# Substitutions in a minibinder against a Streptomyces polyketide cyclase/dehydrase

This site on a Streptomyces polyketide cyclase/dehydrase posed a mixed chemical problem: a nonpolar helical surface rich in proline, alanine and leucine lay beside a cluster of arginines and the exposed backbone of a strand. The starting binder had 72 residues.

Target sequence: MGRLTLHATGPAGPDTVWQRYACVDEWASWSPQVKAVQAAGRRLRAGLRGTVASAAGIRAAFVVEAVDHHRRTWTWRVRWGPVRLRLHHEVRAHVRGSTTTLTMHGPSPALLAYAPFARLALRRLVRP

Starting binder sequence: MRRHIMKIKNAKMSIELSLRWWDKNEDKMTPEEKEAYKILLKAMLEFHAKYGEELADDGDDETEFEYDDDLQ

Predicted complex (target, then binder):
């Protein structure tokens, strides 16, 4: 089991970035690996379940564990066959926009394979 | 409980580390895990081919990978 931590800083403000996370319908618009999202609601909340389809034909099931709109943090679990990930997101204000942090726990080979996807997604997330 | 930390500088390094992990640990994987990781590795390679120029422009962001001695 491993842990992978990524940071991205960009000009989008913390409320803008938070809205991009909180609006599940918007994930495909900024995350290059997300083709579609099917969920039991349009907005993040604890207990929200759904699936994410990637452009690579991977369909993963998810459940949102926690959402804190005041701290701008959220945690979710993602499962695809034997691959199980737990992801924690944080958005913080920065003098010129915002910084987002993603911490992932899971099998090391899955984390390493996913890292380029996550890196590009976070870069796009914090752009205007 | 020993932890190792490395910094992943770019997508190419992440791909190389993923392939090395596969080579070292394939015999410890279930058939289901082997199939899943093979699909992930192929998806990562295709992603890098499609977005490689955008990924090669490293920002001021760092990726940190932490793992322990129990790589079994």
């Amino acid at each position: 089991m491993g842990r992978l931590t990524l940071h991205a800083t960009g000009p989008a403000g913390p409320d803008t970035v938070w809205q991009r996370y909180a609006c599940v319908d918007e994930w495909a618009s900024w995350s290059p690996q997300v083709k579609a999202v099917q969920a039991a609601g349009r907005r993040l909340r604890a207990g929200l379940r759904g699936t994410v389809a990637s452009a690579a034909g991977i369909r993963a099931a998810f459940v949102v564990e926690a959402v804190d709109h005041h701290r701008r943090t959220w945690t979710w679990r993602v499962r695809w066959g034997p691959v199980r990930l737990r992801l924690h997101h944080e958005v913080r204000a920065h003098v010129r926009g915002s910084t987002t942090t993603l911490t992932m726990h899971g099998p090391s080979p899955a984390l390493l394979a996913y890292a380029p996807f996550a890196r590009l997604a976070l870069r796009r997330l914090v752009r205007p | 409980m020993r932890r190792h930390i490395m910094k992943i500088k770019n997508a190419k390094m992440s791909i190389e580390l993923s392939l090395r992990w596969w080579d070292k640990n394939e015999d410890k994987m279930t058939p289901e895990e082997k199939e899943a990781y093979k699909i992930l590795l192929k998806a990562m390679l295709e992603f890098h081919a499609k977005y490689g120029e955008e990924l090669a422009d490293d920002g001021d962001d760092e990726t940190e990978f932490e793992y322990d001695d129990d790589l079994q």

All structures and outcomes described here were predicted by computation, and none was measured experimentally. Substitutions always refer to the binder.

## Round 1: E64→D

Variant E64→D showed essentially no change in predicted affinity, and the starting design was retained. Both residues paired with target T5 through backbone hydrogen bonding, which probably made side-chain length unimportant.

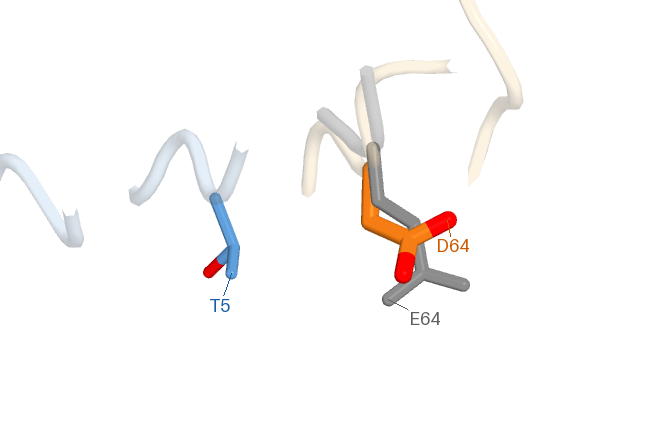
E64→D beside target T5, with the old side chain in gray, the new one in orange and target residues in blue. Each close-up shows one of several predicted models, with close polar atoms joined by dashes; the discussion ignores those that don't recur across predictions.

## Round 2: N10→D

N10→D amounted to a predicted upgrade to binding and was carried forward. This loop residue only grazed target R119 in either form, but a negative charge may have suited the nearby arginine. Hydrogen bonds appeared from the binder's I8 backbone to target R119 and from binder D70 to target S108, while one from binder S14 to target L112 was lost.

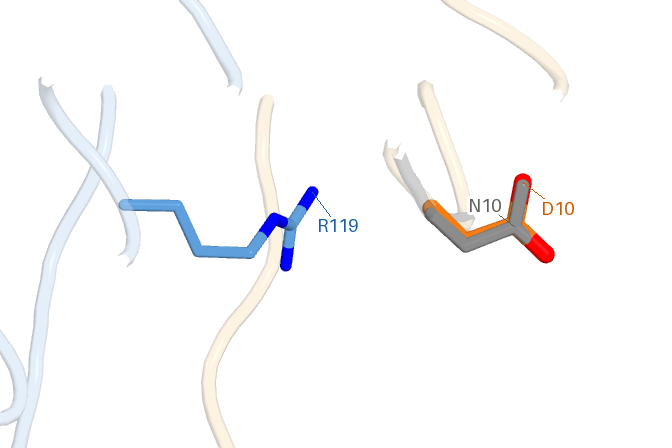
N10→D near target R119.

## Round 3: E33→M

E33→M was predicted to render the binder far less potent than the best design so far. Both side chains rested against target P82 from the second helix, but the new hydrogen bonds of binder I8 and D70 disappeared. The local contact did not explain so large a loss.

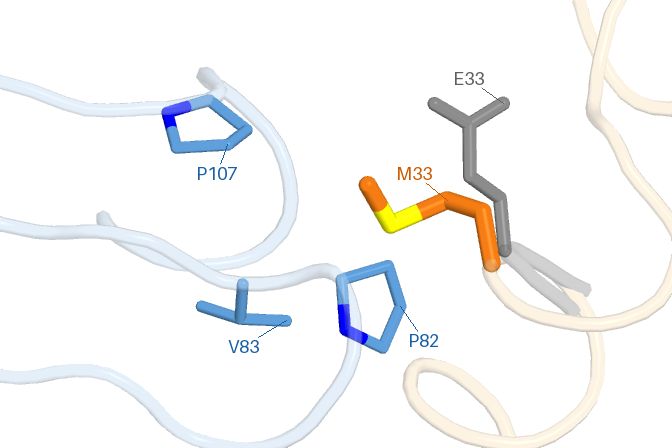
E33→M with target P82, V83 and P107.

## Round 4: A36→G, I39→F and F47→W

For the variant with A36→G, I39→F and F47→W, the modelled interface bound far worse. Binder positions 36 and 39 lost their packing against target W80, and the tryptophan traded target P116 and L120 for Q33 and A55. Glycine may also have loosened the second helix, although the three effects could not be separated.

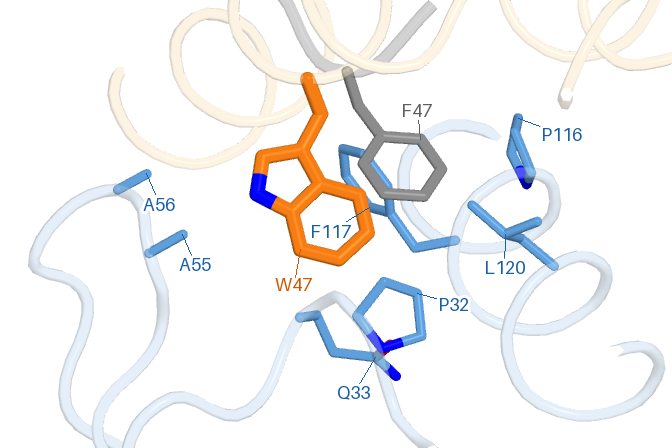
F47→W among target P32, Q33, A55, P116, F117 and L120.

## Round 5: L41→F

With L41→F introduced, predicted affinity rose, and the substitution joined N10→D in the best design so far. The leucine, in the second helix, had made no stable target contact, whereas phenylalanine reached target P109 and A113. Its broad ring plausibly covered these small nonpolar residues well. Binder D68 also gained a hydrogen bond to the backbone of target M1.

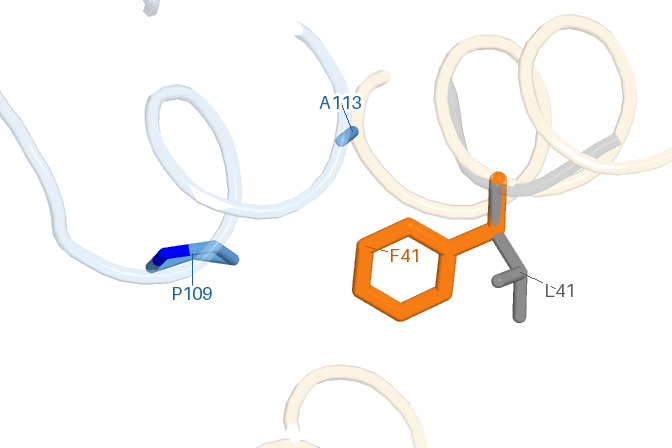
L41→F beside target P109 and A113.

## Round 6: R3→Q

Variant R3→Q showed a loss in computed affinity. The binder's loop arginine had hydrogen-bonded to the backbone of target M1, while glutamine held no lasting contact, perhaps because it was shorter.

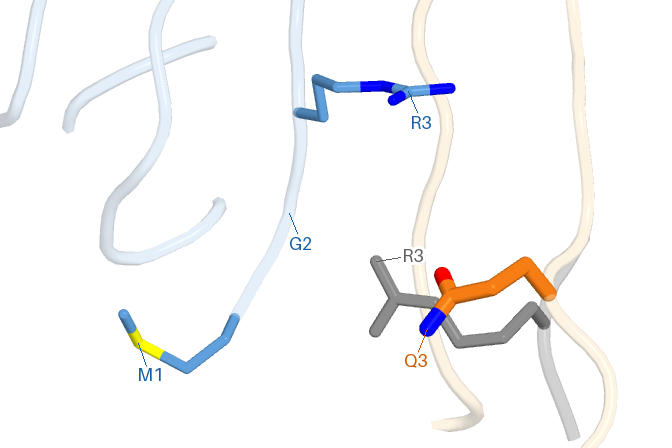
Binder R3→Q near target M1, G2 and R3.

## Round 7: I39→P, F47→W and L71→I

Together, I39→P, F47→W and L71→I represented a large predicted downgrade to binding. The proline kept target I58 but lost W80, and may have distorted the second helix. The tryptophan retained only target F117, giving up P32, P116 and L120. Binder loop position 71 stayed in marginal contact with target L112.

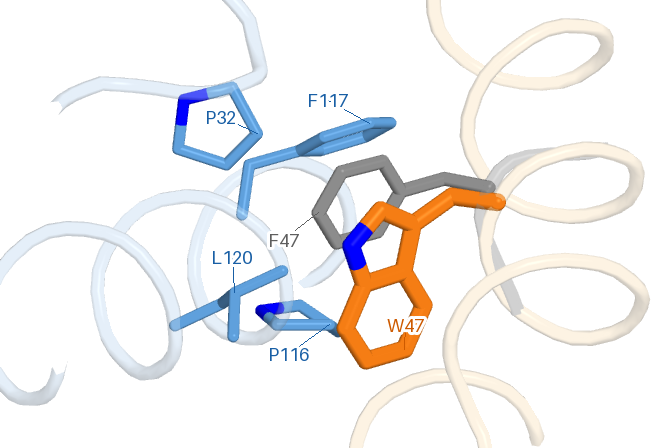
F47→W with target P32, P116, F117 and L120.

## Round 8: L55→W, E62→I and F65→Y

L55→W, E62→I and F65→Y were expected to leave the binder far less potent. At the end of the second helix, tryptophan exchanged target L120 for R119. In the binder's strand, isoleucine paired with target H7, and tyrosine hydrogen-bonded to target S108 but lost L111. Binder F41 also left target P109 and A113, suggesting that added hydrogen bonds did not repay lost nonpolar packing.

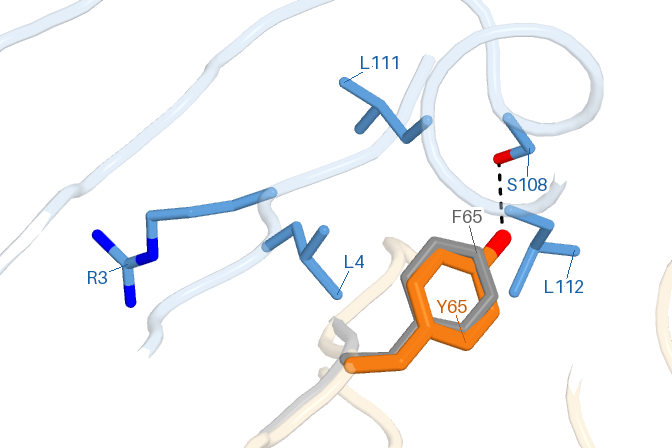
F65→Y among target L4, S108, L111 and L112.

## Round 9: Y37→G, F47→W and E54→R

For the variant with Y37→G, F47→W and E54→R, predicted binding was far worse. Its placement on the target was too uncertain to assign new contacts. Binder Y37 had covered target V83 and P109, and binder E54 had formed salt bridges with target R124 and R127, so a missing ring and charge repulsion were possible causes.

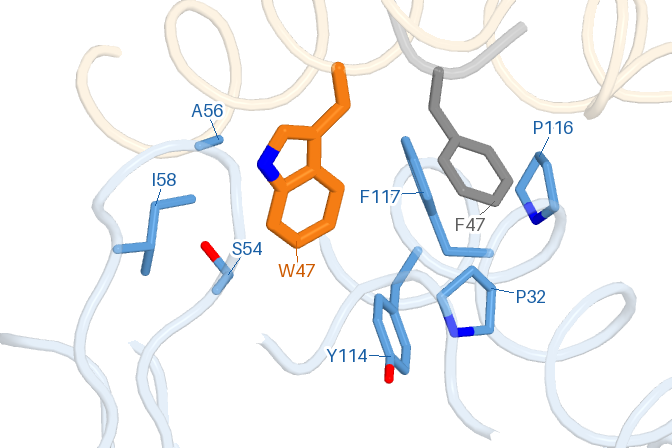
F47→W with target P32, Y114, P116 and F117.

## Round 10: W21→Y, E54→D and L55→D

With W21→Y, E54→D and L55→D introduced, computed affinity fell. The tyrosine, in the first helix, kept target P109 and added S108. Binder D54 lost the salt bridges to target R124 and R127, possibly for lack of reach. Binder D55 formed one with target R119, but gave up the leucine's packing against target P116 and L120.

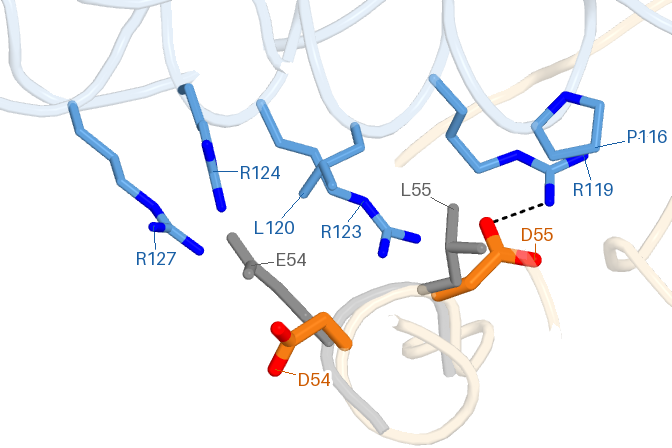
L55→D and E54→D near target P116, R119, L120, R123, R124 and R127.

## Round 11: D70→L

Variant D70→L showed a large loss in predicted affinity. Leucine could not replace the loop aspartate's hydrogen bond to target S108, and the bonds from binder R3 and D68 to target M1 also vanished. The carboxylate may have anchored this end of the binder.

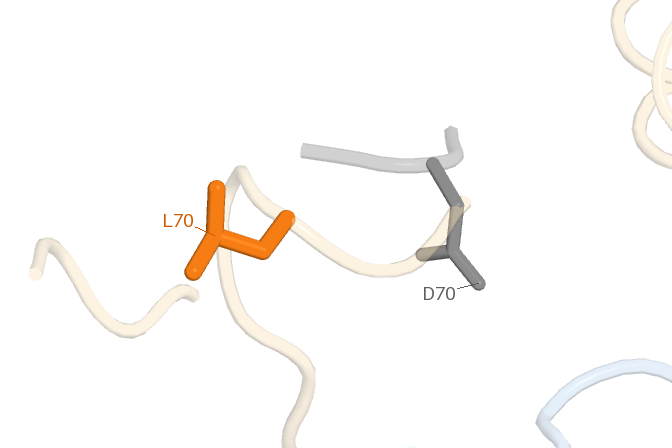
D70→L, with the old binder overlaid on the new pose and no target residue close enough to draw.

## Round 12: L71→A

L71→A was a large downgrade to modelled binding. The leucine had only brushed target L112, and alanine made no persistent contact. That small difference hardly explained the outcome, although losses elsewhere, including binder M44 against target P116, suggested an indirect structural role.

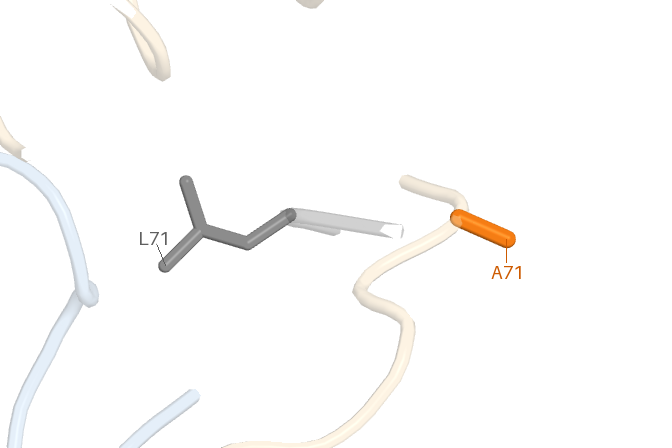
L71→A, with the old binder superposed on the new pose and no target residue within drawing distance.

## Round 13: Y67→R

Y67→R was predicted to make the binder much less potent. Both strand residues lay at the fringe of target M1 and S108. Elsewhere, binder R3 lost its bond to target M1 and approached the like-charged target R3, while binder F41 lost target P109. The tyrosine may have helped position its neighbours.

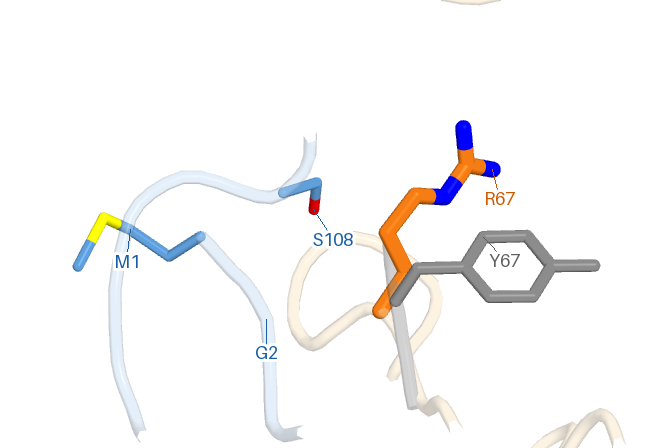
Y67→R near target M1, G2 and S108.

## Round 14: L17→Q

For the L17→Q variant, the computed interface bound far worse. Glutamine still met target L112 from the first helix, but a polar amide was probably a poor partner for that leucine. Binder R3, D68 and D70 also lost their hydrogen bonds to the target.

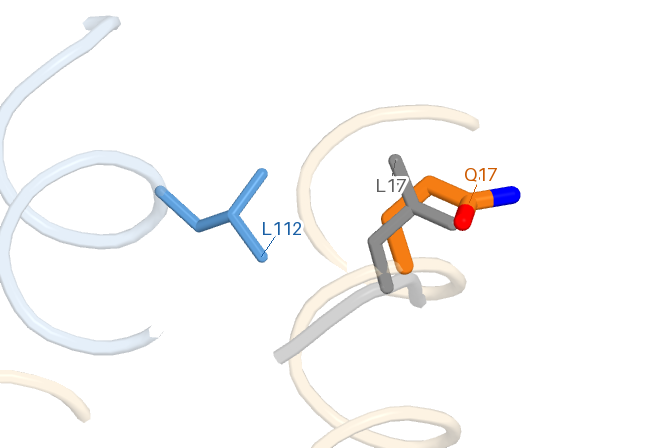
L17→Q beside target L112.

## Round 15: A11→K, L40→Y and E64→F

With A11→K, L40→Y and E64→F introduced, predicted affinity fell sharply. The lysine, in the first helix, kept target P116, and the phenylalanine kept the backbone pairing with target T5 while adding H7. The tyrosine retained target W80 and exchanged A110 for I58, A113 and Y114. Its bulk may have displaced neighbouring binder F41, which lost target P109, but no substitution was tested alone.

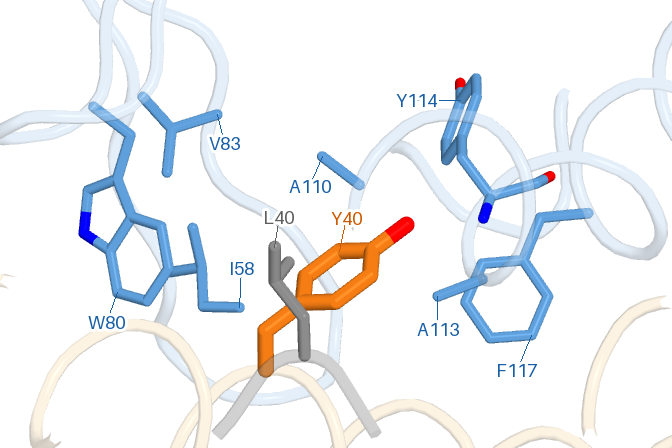
L40→Y among target I58, W80, A110, A113 and Y114.

## Round 16: F41→N, E62→R and E66→Q

The variant combining F41→N, E62→R and E66→Q showed a loss in modelled affinity. Asparagine lost target P109 and scarcely reached A113, consistent with the value of a ring there. The arginine only skimmed target T5 and H7. Glutamine preserved the strand pairing with target R3 but replaced a salt bridge with a hydrogen bond.

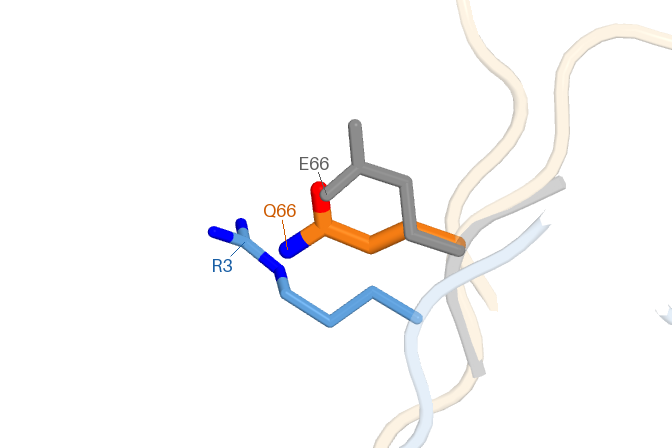
E66→Q beside target R3.

## Round 17: S18→A, D61→I and D70→E

S18→A, D61→I and D70→E together gave a predicted upgrade to binding and were carried forward. In the first helix, alanine settled against target L112, which serine had hardly reached. Binder D61 had by then made only glancing contact with target R119, whereas isoleucine at this strand position packed against target L6, A8, R119 and R123. Glutamate kept the hydrogen bond to target S108. Better nonpolar packing was a likely reason, though no single substitution could be credited.

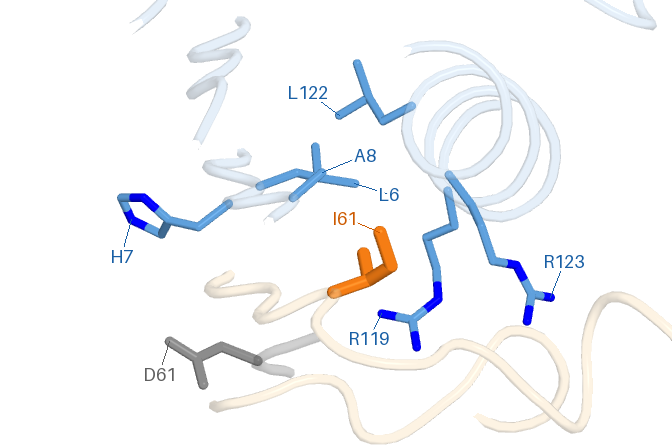
D61→I among target L6, A8, R119 and R123, with the old binder overlaid on the new pose.

## Round 18: M44→Y, F47→Y and E62→L

M44→Y, F47→Y and E62→L were expected to render the binder less potent than the best design so far. In the second helix, binder position 44 moved from target A113 to P116 and F117, while position 47 exchanged target P116 for Q33. The leucine kept the pairing with target H7 that binder E62 had acquired. The tyrosines may have shifted the interface, since binder F41 lost target P109 and binder E70 lost its bond to target S108.

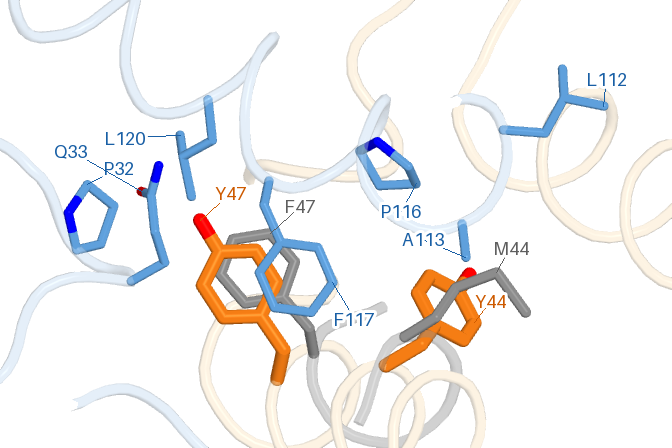
F47→Y and M44→Y near target P32, Q33, A113, P116, F117 and L120.

## The final design: N10→D, S18→A, L41→F, D61→I and D70→E

The best design overall came from round 17. It was predicted to bind far better than the starting design, and its interface was modelled with confidence.

Final binder sequence: MRRHIMKIKDAKMSIELALRWWDKNEDKMTPEEKEAYKILFKAMLEFHAKYGEELADDGDIETEFEYDDELQ

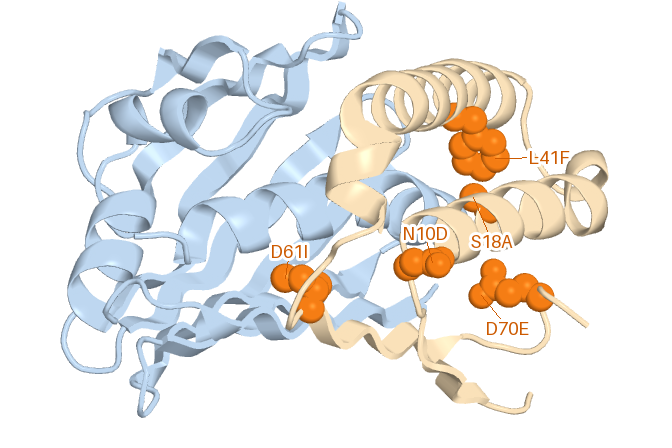
The final complex, with the target in pale blue, the binder in pale orange and side chains that differ from the start as orange spheres.

The predictions favored a nonpolar binder face over the target's helical surface: leucine at 17 against target L112, phenylalanine at 41 over target P109 and A113, and phenylalanine at 47 among target P32, P116, F117 and L120. Binder A36, Y37, I39, L40 and L55 extended this face. Along the target's strand, they favored backbone pairing through binder positions 62, 64 and 66, with nonpolar packing from binder I61 and F65. At the rim, they favored acidic binder residues at 10 near target R119, at 54 against target R124 and R127, and at 70 against target S108, along with binder R3 reaching target M1.

The predictions disfavored a polar amide at binder position 17, a nonpolar residue at 70, and the replacements tried for binder E33, Y67 and L71, despite their modest contacts. Less certainly, because these were tried only in combination, they disfavored larger rings at 40, 44, 47 and 55, glycine or proline within the second helix, and a shortened or charge-reversed side chain at 54.